# Fitting a minibinder to a SnoaL-like domain

The surface this binder covers is made of several strands and the loops and helices that border them. It belongs to a SnoaL-like domain-containing protein from Xylariales, and the sequence shown may be just one domain of that protein. The binder has 78 residues and meets the target with two helices and a C-terminal loop.

Target sequence: MAAPQETSSSLAQKKLKTREFYQSYLDACNDQDWDRMQQFYALPHVLVDGEPRTPSQLIERAKSMVAGFADWRLEIWHFAVDGDLIYVHLKLGGTHTAAFHGVEPTGRRVDTTEFALYRLVDGKFVEIWPMLNMEAVMSQIQ

Starting binder: DDDDDDDDEERRRRRMKLQRFVSQMLERAEKFLARSPDDDDDDDVAFIRILKNYLKKKKRQLRRSPDDDDDDDDDYFF

The two are predicted to dock like this:
Amino acid sequence: MAAPQETSSSLAQKKLKTREFYQSYLDACNDQDWDRMQQFYALPHVLVDGEPRTPSQLIERAKSMVAGFADWRLEIWHFAVDGDLIYVHLKLGGTHTAAFHGVEPTGRRVDTTEFALYRLVDGKFVEIWPMLNMEAVMSQIQ
Amino acid sequence: DDDDDDDDEERRRRRMKLQRFVSQMLERAEKFLARSPDDDDDDDVAFIRILKNYLKKKKRQLRRSPDDDDDDDDDYFF
């Protein structure tokens, strides 16, 4: 017989707990609470696409986004857990109210989606694979 | 002898790491789906299928010649 698998109830509980944890991370992001957001990242670095990045570097990237879109918001669209990996499909959007990547504010609404993968170990993100499609953002404000 | 001003070598290294990651994630997605072959109604299965298709497209883009993808060096937003 095949090796015992985790029960469907146990897997559902793990997915729910992990989703609640991930939602608390998005809450920090959406509140622009940089101190709280930073606490989710492993020290001294998170690997982003295999390259080490400090929590400060990740926060600076987030600040750059909200500088153009002060109401930038992320919401879970789809969520899955496989071992220590989180797979997420996010809805993202905001209003273009300040200069962003050389484009003066247009007042236009951006709505897009992105996939992202996270490795979660001991309550910290140790590796992230962000798949934001910046072309989709820029096409909506030009 | 380190190449701190050889941008082409660093770009190549990053592209290779990304290719390896995409292939690894495709393999994990395939294994996830193989564990649930008859459960088309499962939201997780549906999502992982969408993700797999996206990763296949990305893998194809990463293998193409340089003449159609100089934009790849700006794909990382962080």
């Amino acid at each position: 017989m095949a090796a015992p698998q985790e029960t469907s109830s146990s897997l559902a509980q793990k997915k729910l707990k992990t989703r609640e944890f991930y939602q608390s991370y998005l809450d920090a992001c959406n509140d622009q609470d940089w101190d709280r957001m930073q606490q989710f990242y492993a020290l001294p670095h998170v690997l982003v696409d295999g390259e080490p990045r400090t929590p400060s570097q990740l926060i600076e990237r987030a600040k750059s986004m909200v500088a153009g879109f002060a109401d930038w918001r992320l919401e879970i669209w789809h969520f899955a857990v496989d071992g220590d990996l989180i797979y997420v499909h996010l809805k993202l959007g905001g209003t273009h109210t300040a200069a962003f990547h050389g484009v003066e504010p247009t007042g236009r609404r951006v709505d897009t989606t992105e996939f992202a993968l996270y490795r979660l170990v001991d309550g910290k993100f140790v590796e992230i694979w962000p798949m934001l499609n910046m072309e989709a953002v820029m096409s909506q404000i030009q | 002898d380190d190449d701190d001003d050889d941008d082409d070598e660093e770009r190549r290294r990053r592209r290779m790491k990304l290719q390896r990651f995409v292939s690894q994630m495709l393999e994990r997605a395939e294994k996830f789906l193989a564990r649930s072959p008859d459960d088309d109604d499962d939201d997780d299965v549906a999502f992982i299928r969408i993700l797999k298709n996206y990763l296949k497209k990305k893998k194809r883009q990463l293998r193409r010649s340089p003449d159609d993808d100089d934009d790849d060096d700006d794909d990382y937003f962080f």

The structures and all verdicts on binding come from prediction, with nothing measured. Every mutation is in the binder, and each mutant is compared with the reference, the best design so far. Only an advantageous mutant replaces the reference.

## The helices and the C-terminal loop

What does K17I + Y54N do, with one mutation in each helix?

Result: The pair is predicted to be damaging. In the reference, Lys17 forms a salt bridge with the target's Glu51, and Tyr54 rests against the target's Phe115 and Met131. Isoleucine has no charge and asparagine no ring, so either loss could matter. The mutant cannot be placed reliably on the target.

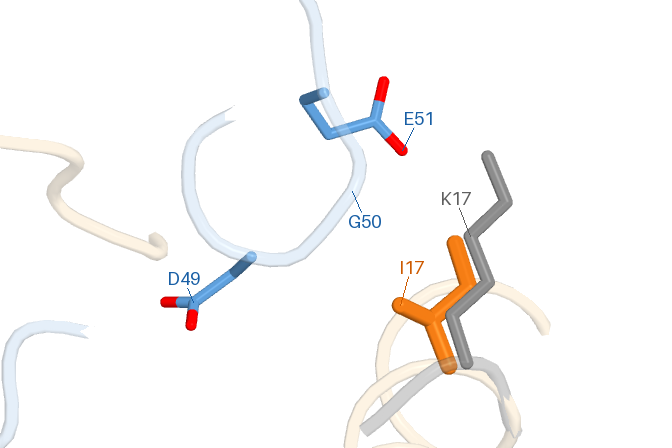
K17I is laid onto the earlier pose near the target's Asp49, Gly50 and Glu51, with the old side chain gray, the new one orange and target residues blue. Each close-up shows one of several predicted models, with close polar atoms joined by dashes; a bond that most other predictions lack is treated as absent in the text.

How does Y76N fare in the loop?

Result: It is predicted to be tolerated. Tyr76 has no lasting contact at this stage, while Asn76 makes a backbone hydrogen bond with the target's Arg61. That bond brings no clear benefit.

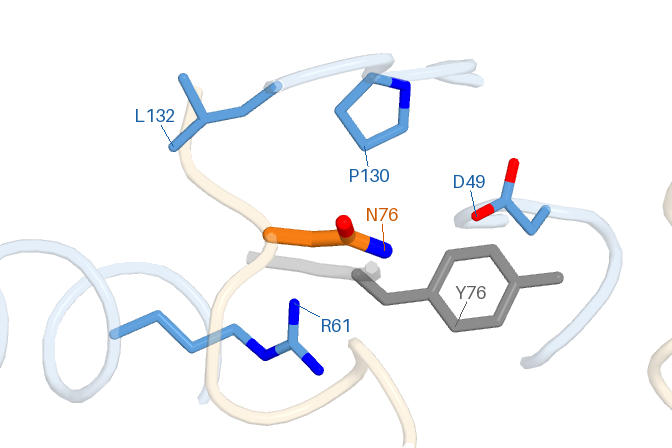
Y76N is shown with the target's Asp49, Arg61, Pro130 and Leu132.

What happens with L18K in helix 1?

Result: This mutation is predicted to be advantageous, and the mutant becomes the reference. Neither leucine nor lysine holds a steady contact with the target here, so the contacts leave the gain unexplained.

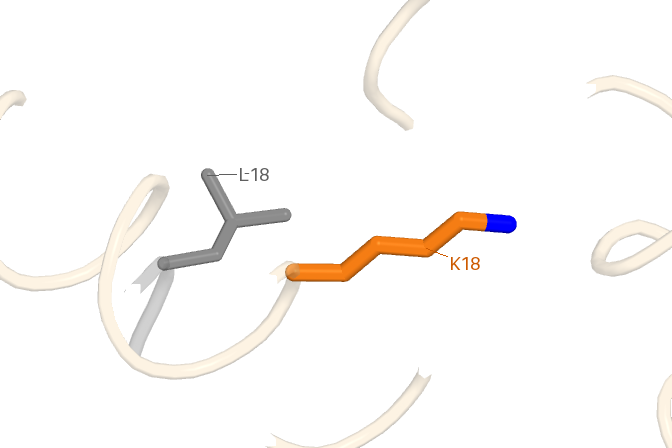
L18K is shown with no target residue near enough to draw.

What comes of Y76L + F77R in the loop?

Result: The prediction is that both together are tolerated. Leu76 grazes the target's Arg61. Phe77 only brushes the target's Pro130 and Leu132 in this reference, whereas Arg77 packs against Leu132. Meanwhile, the binder's Leu55 leaves the target's Met131, so gains and losses may cancel.

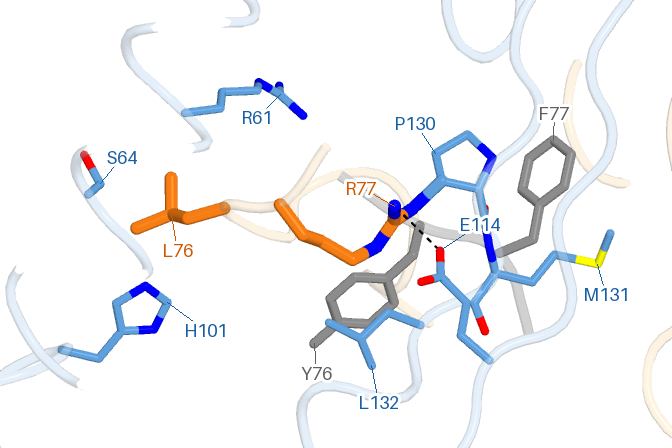
Y76L + F77R is shown near the target's Arg61, Pro130, Met131 and Leu132.

## Helix 2 and the loop beyond it

How does the binder respond to F47Y + F78N?

Result: A damaging effect is predicted. Phe47, in helix 2, lies against the target's His78, Phe79, Ala80, Tyr87, Val88, His89 and Phe115, while Phe78 in the binder's loop has no regular partner. The mutant has no dependable pose. Tyrosine's hydroxyl may be hard to fit into such a closely packed site, though the pair does not isolate that mutation.

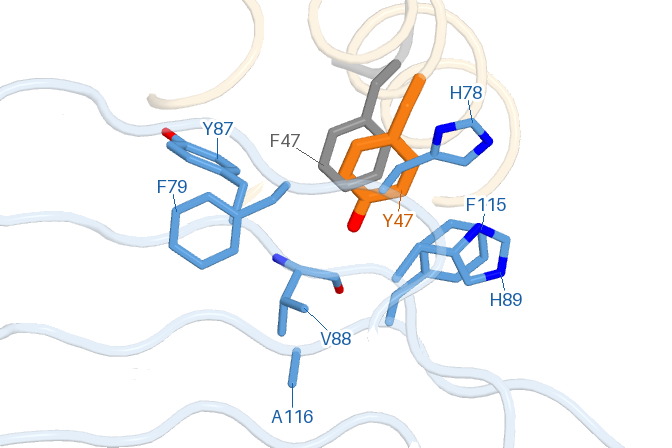
F47Y is shown among target residues including His78, Tyr87, His89 and Phe115.

What about F47I alone?

Result: It is predicted to be damaging. Of the broad patch that Phe47 covers, Ile47 retains only the target's His78. Isoleucine is hydrophobic too, but shorter and branched, so the site appears to need the reach and flat face of the phenyl ring.

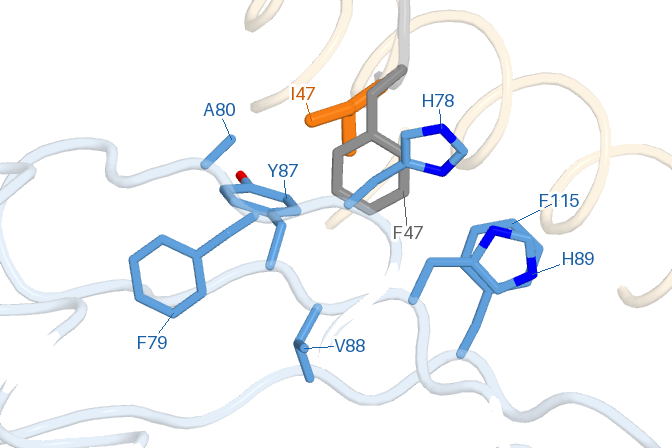
F47I is shown with the target's His78, Phe79, Ala80, Tyr87, Val88, His89 and Phe115.

What is the effect of Q24A + D73E, in helix 1 and the loop?

Result: The mutant is predicted to be tolerated. Neither position engages the target consistently, before or after. Trimming the glutamine and lengthening the acid seem to leave little changed at the interface.

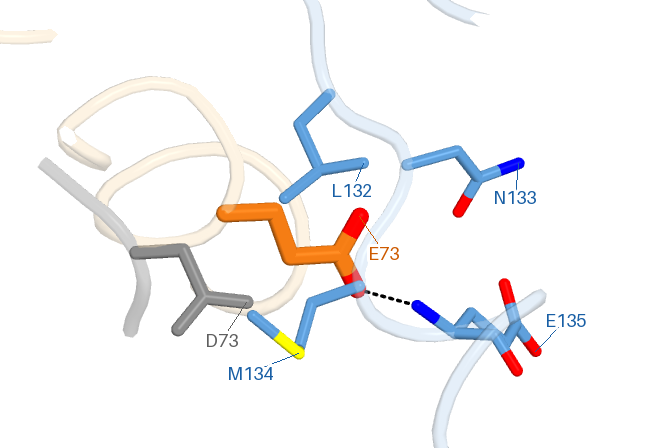
D73E is shown near the target's Leu132, Asn133, Met134 and Glu135.

Where does L55P + F77L lead?

Result: This pair is predicted to be severely damaging. Leu55 in helix 2 had been packed against the target's Met131, with Phe77 lightly touching the target's Pro130 and Leu132, and now no convincing pose emerges. Proline lacks the backbone NH that a helix needs, which makes it the likelier cause, although it is not tried alone.

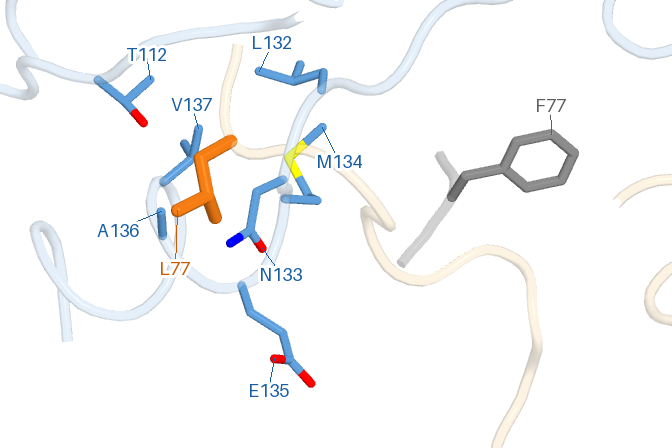
F77L is laid onto the earlier pose near the target's Leu132, Met134 and Val137.

## Helix 1 along the target's strands

How does F32V + Y76F compare with the reference?

Result: It is predicted to be damaging. Phe32 in helix 1 leans on the target's Asp82, but the smaller Val32 only skims the target's Asp82 and Tyr87. Position 76 has no firm contact with either ring. Thinner packing at 32 may contribute in this pose, but the two mutations cannot be separated.

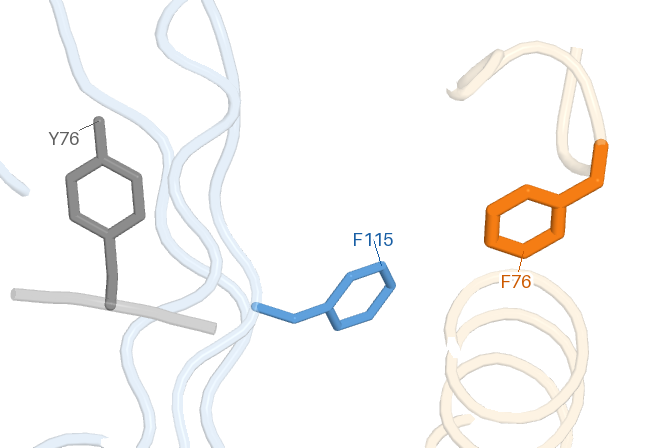
Y76F is shown with the target's Phe115.

What follows from M25F + F32D, both in helix 1?

Result: The combination is predicted to be tolerated. Met25 had packed on the target's Leu117, Trp129 and Met131, and Phe32 on its Asp82, yet neither replacement keeps a stable contact. The binder shifts, and its Phe21, Arg28 and Tyr54 lose the target's Trp129, Leu85 and Phe115, respectively.

In exchange, the binder's Gln19 and Val22 meet the target's Met134 and Met131, and its Ser23 hydrogen-bonds to the target's Asn133. The new pose apparently compensates, so losing the ring at 32 is not always costly.

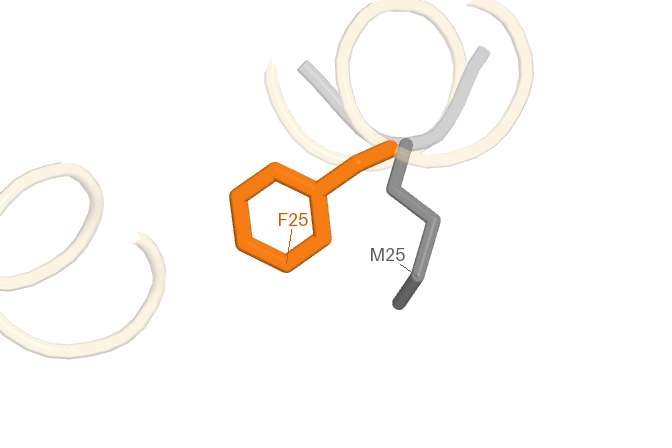
M25F is shown with no target residue close enough to appear.

What does R28D + Y76F change?

Result: It is predicted to be neutral overall. Arg28 in helix 1 packs on the target's Leu85 but sits close to the like charge of the target's Arg119. Asp28 keeps the packing without that repulsion, Phe76 grazes the target's Arg61 and Pro130, and the binder's Phe21 reaches the target's Gly50. Relieving the charge conflict does not seem sufficient in this pair.

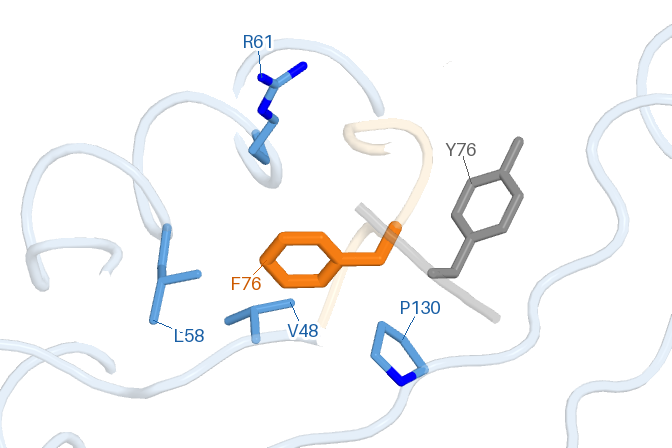
Y76F is shown with the target's Val48, Leu58, Arg61 and Pro130.

And R28H + L51M, with one mutation in each helix?

Result: This mutant is predicted to be advantageous and takes over as the reference. His28 keeps the target's Leu85, adds packing on its Tyr87, Leu117 and Trp129, and makes a backbone hydrogen bond with Tyr87. The repulsion from the target's Arg119 is gone. Met51 covers the same target residues as Leu51: Tyr87, Phe115 and Leu117.

Elsewhere, the binder's Phe21 and Phe32 gain the target's Pro130 and Ala80, and Gln24 hydrogen-bonds to the target's Trp129, while Leu55 loses the target's Met131. A compact, mostly uncharged ring plausibly suits this aromatic and aliphatic patch, but the credit belongs to the pair.

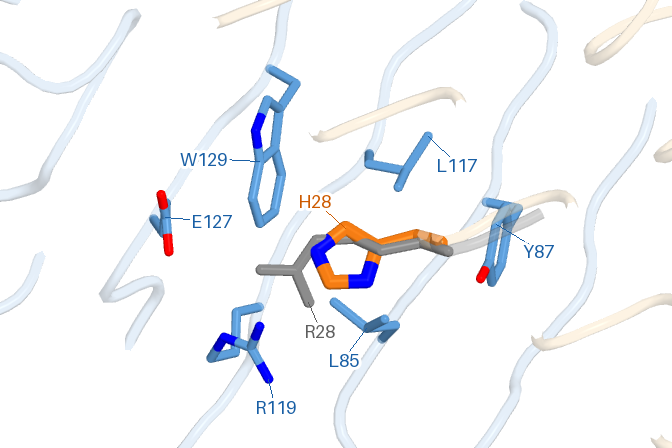
R28H is shown among the target's Leu85, Tyr87, Leu117, Arg119, Glu127 and Trp129.

What happens with F21A + D72L, in helix 1 and the loop?

Result: The pair is predicted to be advantageous, and both mutations are carried forward. Phe21 spans the target's Asp49, Trp129, Pro130 and Met131, whereas Ala21 touches only Asp49. Leu72 brushes the target's His101, just as Asp72 does.

The gains appear nearby. The binder's Lys18 forms a salt bridge with the target's Asp49, and Lys17 packs on the same residue, albeit near the like charge of the target's Arg53. Removing the ring may let the helix settle closer to Asp49, though a role for Leu72 cannot be excluded.

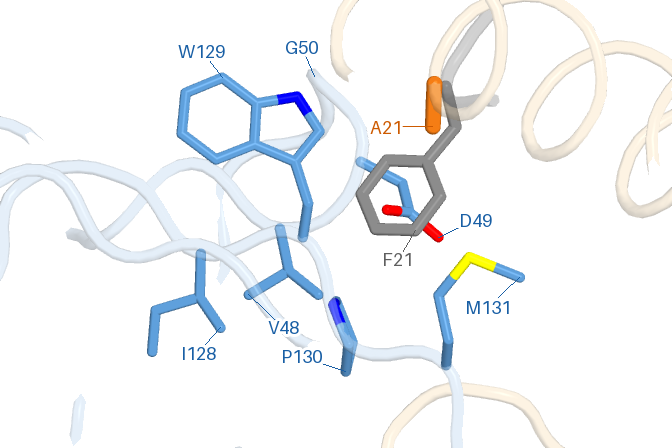
F21A is shown near the target's Asp49, Gly50, Trp129, Pro130 and Met131.

## The edges of the interface

How does F32Y fare in helix 1?

Result: It is predicted to be tolerated. Tyr32 keeps the packing of Phe32 on the target's Asp82 and Tyr87 but gives up Ala80, while the binder's Leu72 picks up the target's Met134. There seems to be room for a hydroxyl here, without any reward for it.

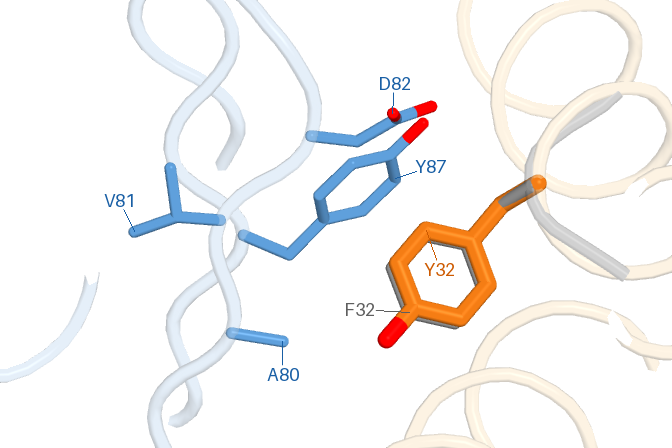
F32Y is shown with the target's Ala80, Val81, Asp82 and Tyr87.

What does R35N do a turn further along?

Result: No real change is predicted. Arg35 packs and forms a salt bridge with the target's Asp82, and the short, neutral Asn35 does neither. A new salt bridge between the binder's Arg13 and the target's Glu51 may offset the loss.

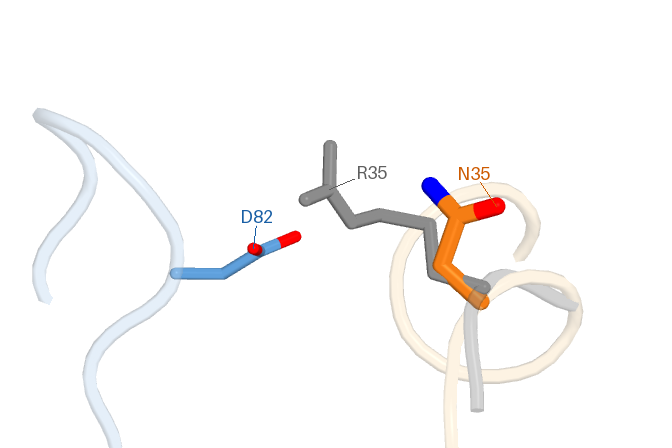
R35N is shown with the target's Asp82.

What about K17R + F32Y, both in helix 1?

Result: Together they are predicted to be tolerated. Arg17 stays against the target's Glu51 and near its Arg53, but drops the contact Lys17 has with the target's Asp49. Tyr32 again keeps the target's Asp82 and Tyr87 without Ala80, and Leu72 again reaches the target's Met134. Both swaps preserve the basic chemistry, which may explain the similar outcome.

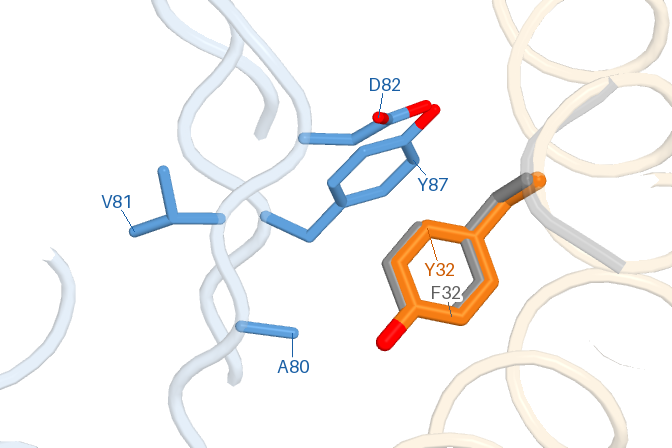
F32Y is shown beside the target's Ala80, Val81, Asp82 and Tyr87.

What is the effect of F78N alone, at the C terminus?

Result: The prediction is that it is tolerated. Phe78 lightly touches the target's Cys29, Leu74, Glu114 and Leu132, and Asn78 sits just as loosely by its Met37, Leu74, Leu90, Leu92 and Glu114. The binder's Asp75 loses a salt bridge with the target's Arg53. This points toward F47Y as the trouble in F47Y + F78N, although the reference has since changed.

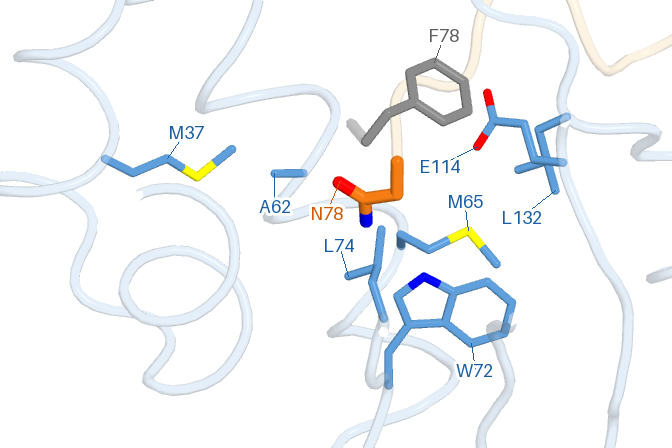
F78N is shown near target residues including Met37, Leu74, Glu114 and Leu132.

How does the loop take D74L?

Result: This mutation is predicted to be neutral. Asp74 only grazes the target's Pro130, and Leu74 finds no steady partner for its hydrophobic side chain. The binder's Asp39 gains packing on the target's Leu11, while Lys17 loses the target's Asp49.

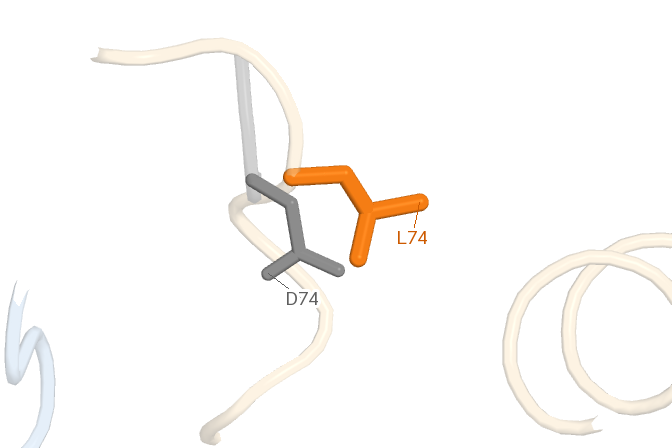
D74L is shown with no target residue within drawing distance.

What comes of A29I + F78N, in helix 1 and the loop?

Result: The mutant is predicted to be tolerated. Ile29 packs on the target's Tyr87, which Ala29 only brushes. Asn78 replaces the light contacts of Phe78 with a backbone hydrogen bond to the target's Tyr118, and Leu72 meets the target's Met134. However, the binder's Lys17, His28 and Met51 lose packing on the target's Asp49, Tyr87 and Leu117, respectively. The added bulk may simply redistribute contact.

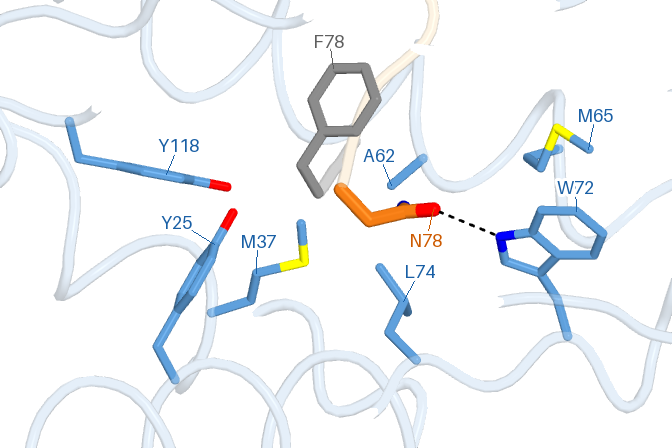
F78N is shown near target residues including Tyr25, Met37, Leu74 and Tyr118.

## What the target asks of a binder

The best design carries L18K + F21A + R28H + L51M + D72L. It is predicted to be strongly advantageous relative to the start, with a confidently modelled interface.

Final binder: DDDDDDDDEERRRRRMKKQRAVSQMLEHAEKFLARSPDDDDDDDVAFIRIMKNYLKKKKRQLRRSPDDDDDLDDDYFF

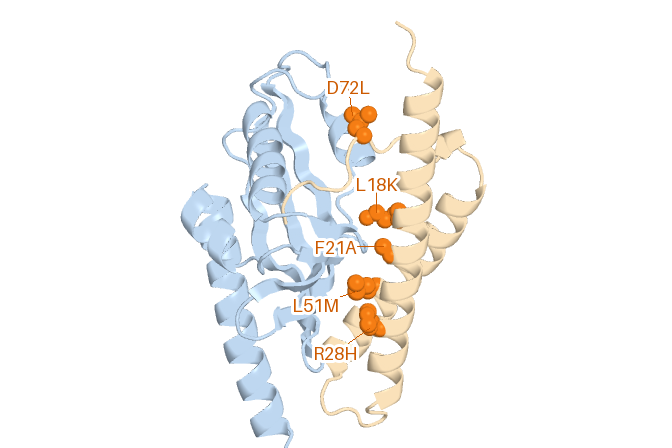
The final complex is shown with the target pale blue, the binder pale orange and the side chains that differ from the start as orange spheres.

The predictions favor a hydrophobic core laid across the target's strands. The clearest preference is for phenylalanine at binder position 47, against the target's stretch from His78 to Ala80, Tyr87 to His89, and Phe115. Beside it, the binder's Met25, Ile48, Met51, Tyr54 and Leu55 cover the target's Tyr87, Phe115, Leu117, Trp129 and Met131. Histidine at 28 fits the patch by the target's Leu85 and Trp129, and either phenylalanine or tyrosine serves at 32.

Near the target's Asp49, the favored arrangement is lysine at binder position 18 with a small residue at 21, while lysine or arginine works at 17. The preferences at 21 and 28 come from paired mutations and are less certain. The binder's Asp44 pairs with the target's Lys15, and its Arg35 with the target's Asp82, though the latter bridge appears dispensable. In the final model, the loop adds salt bridges to the target's Arg53 and Arg61 and extensive packing through Tyr76, but its contacts vary between designs and no mutation confined to it brings a predicted gain.

The predictions argue against isoleucine, and probably tyrosine, at binder position 47, against proline within helix 2, and against giving up the charge at 17 and the ring at 54 together.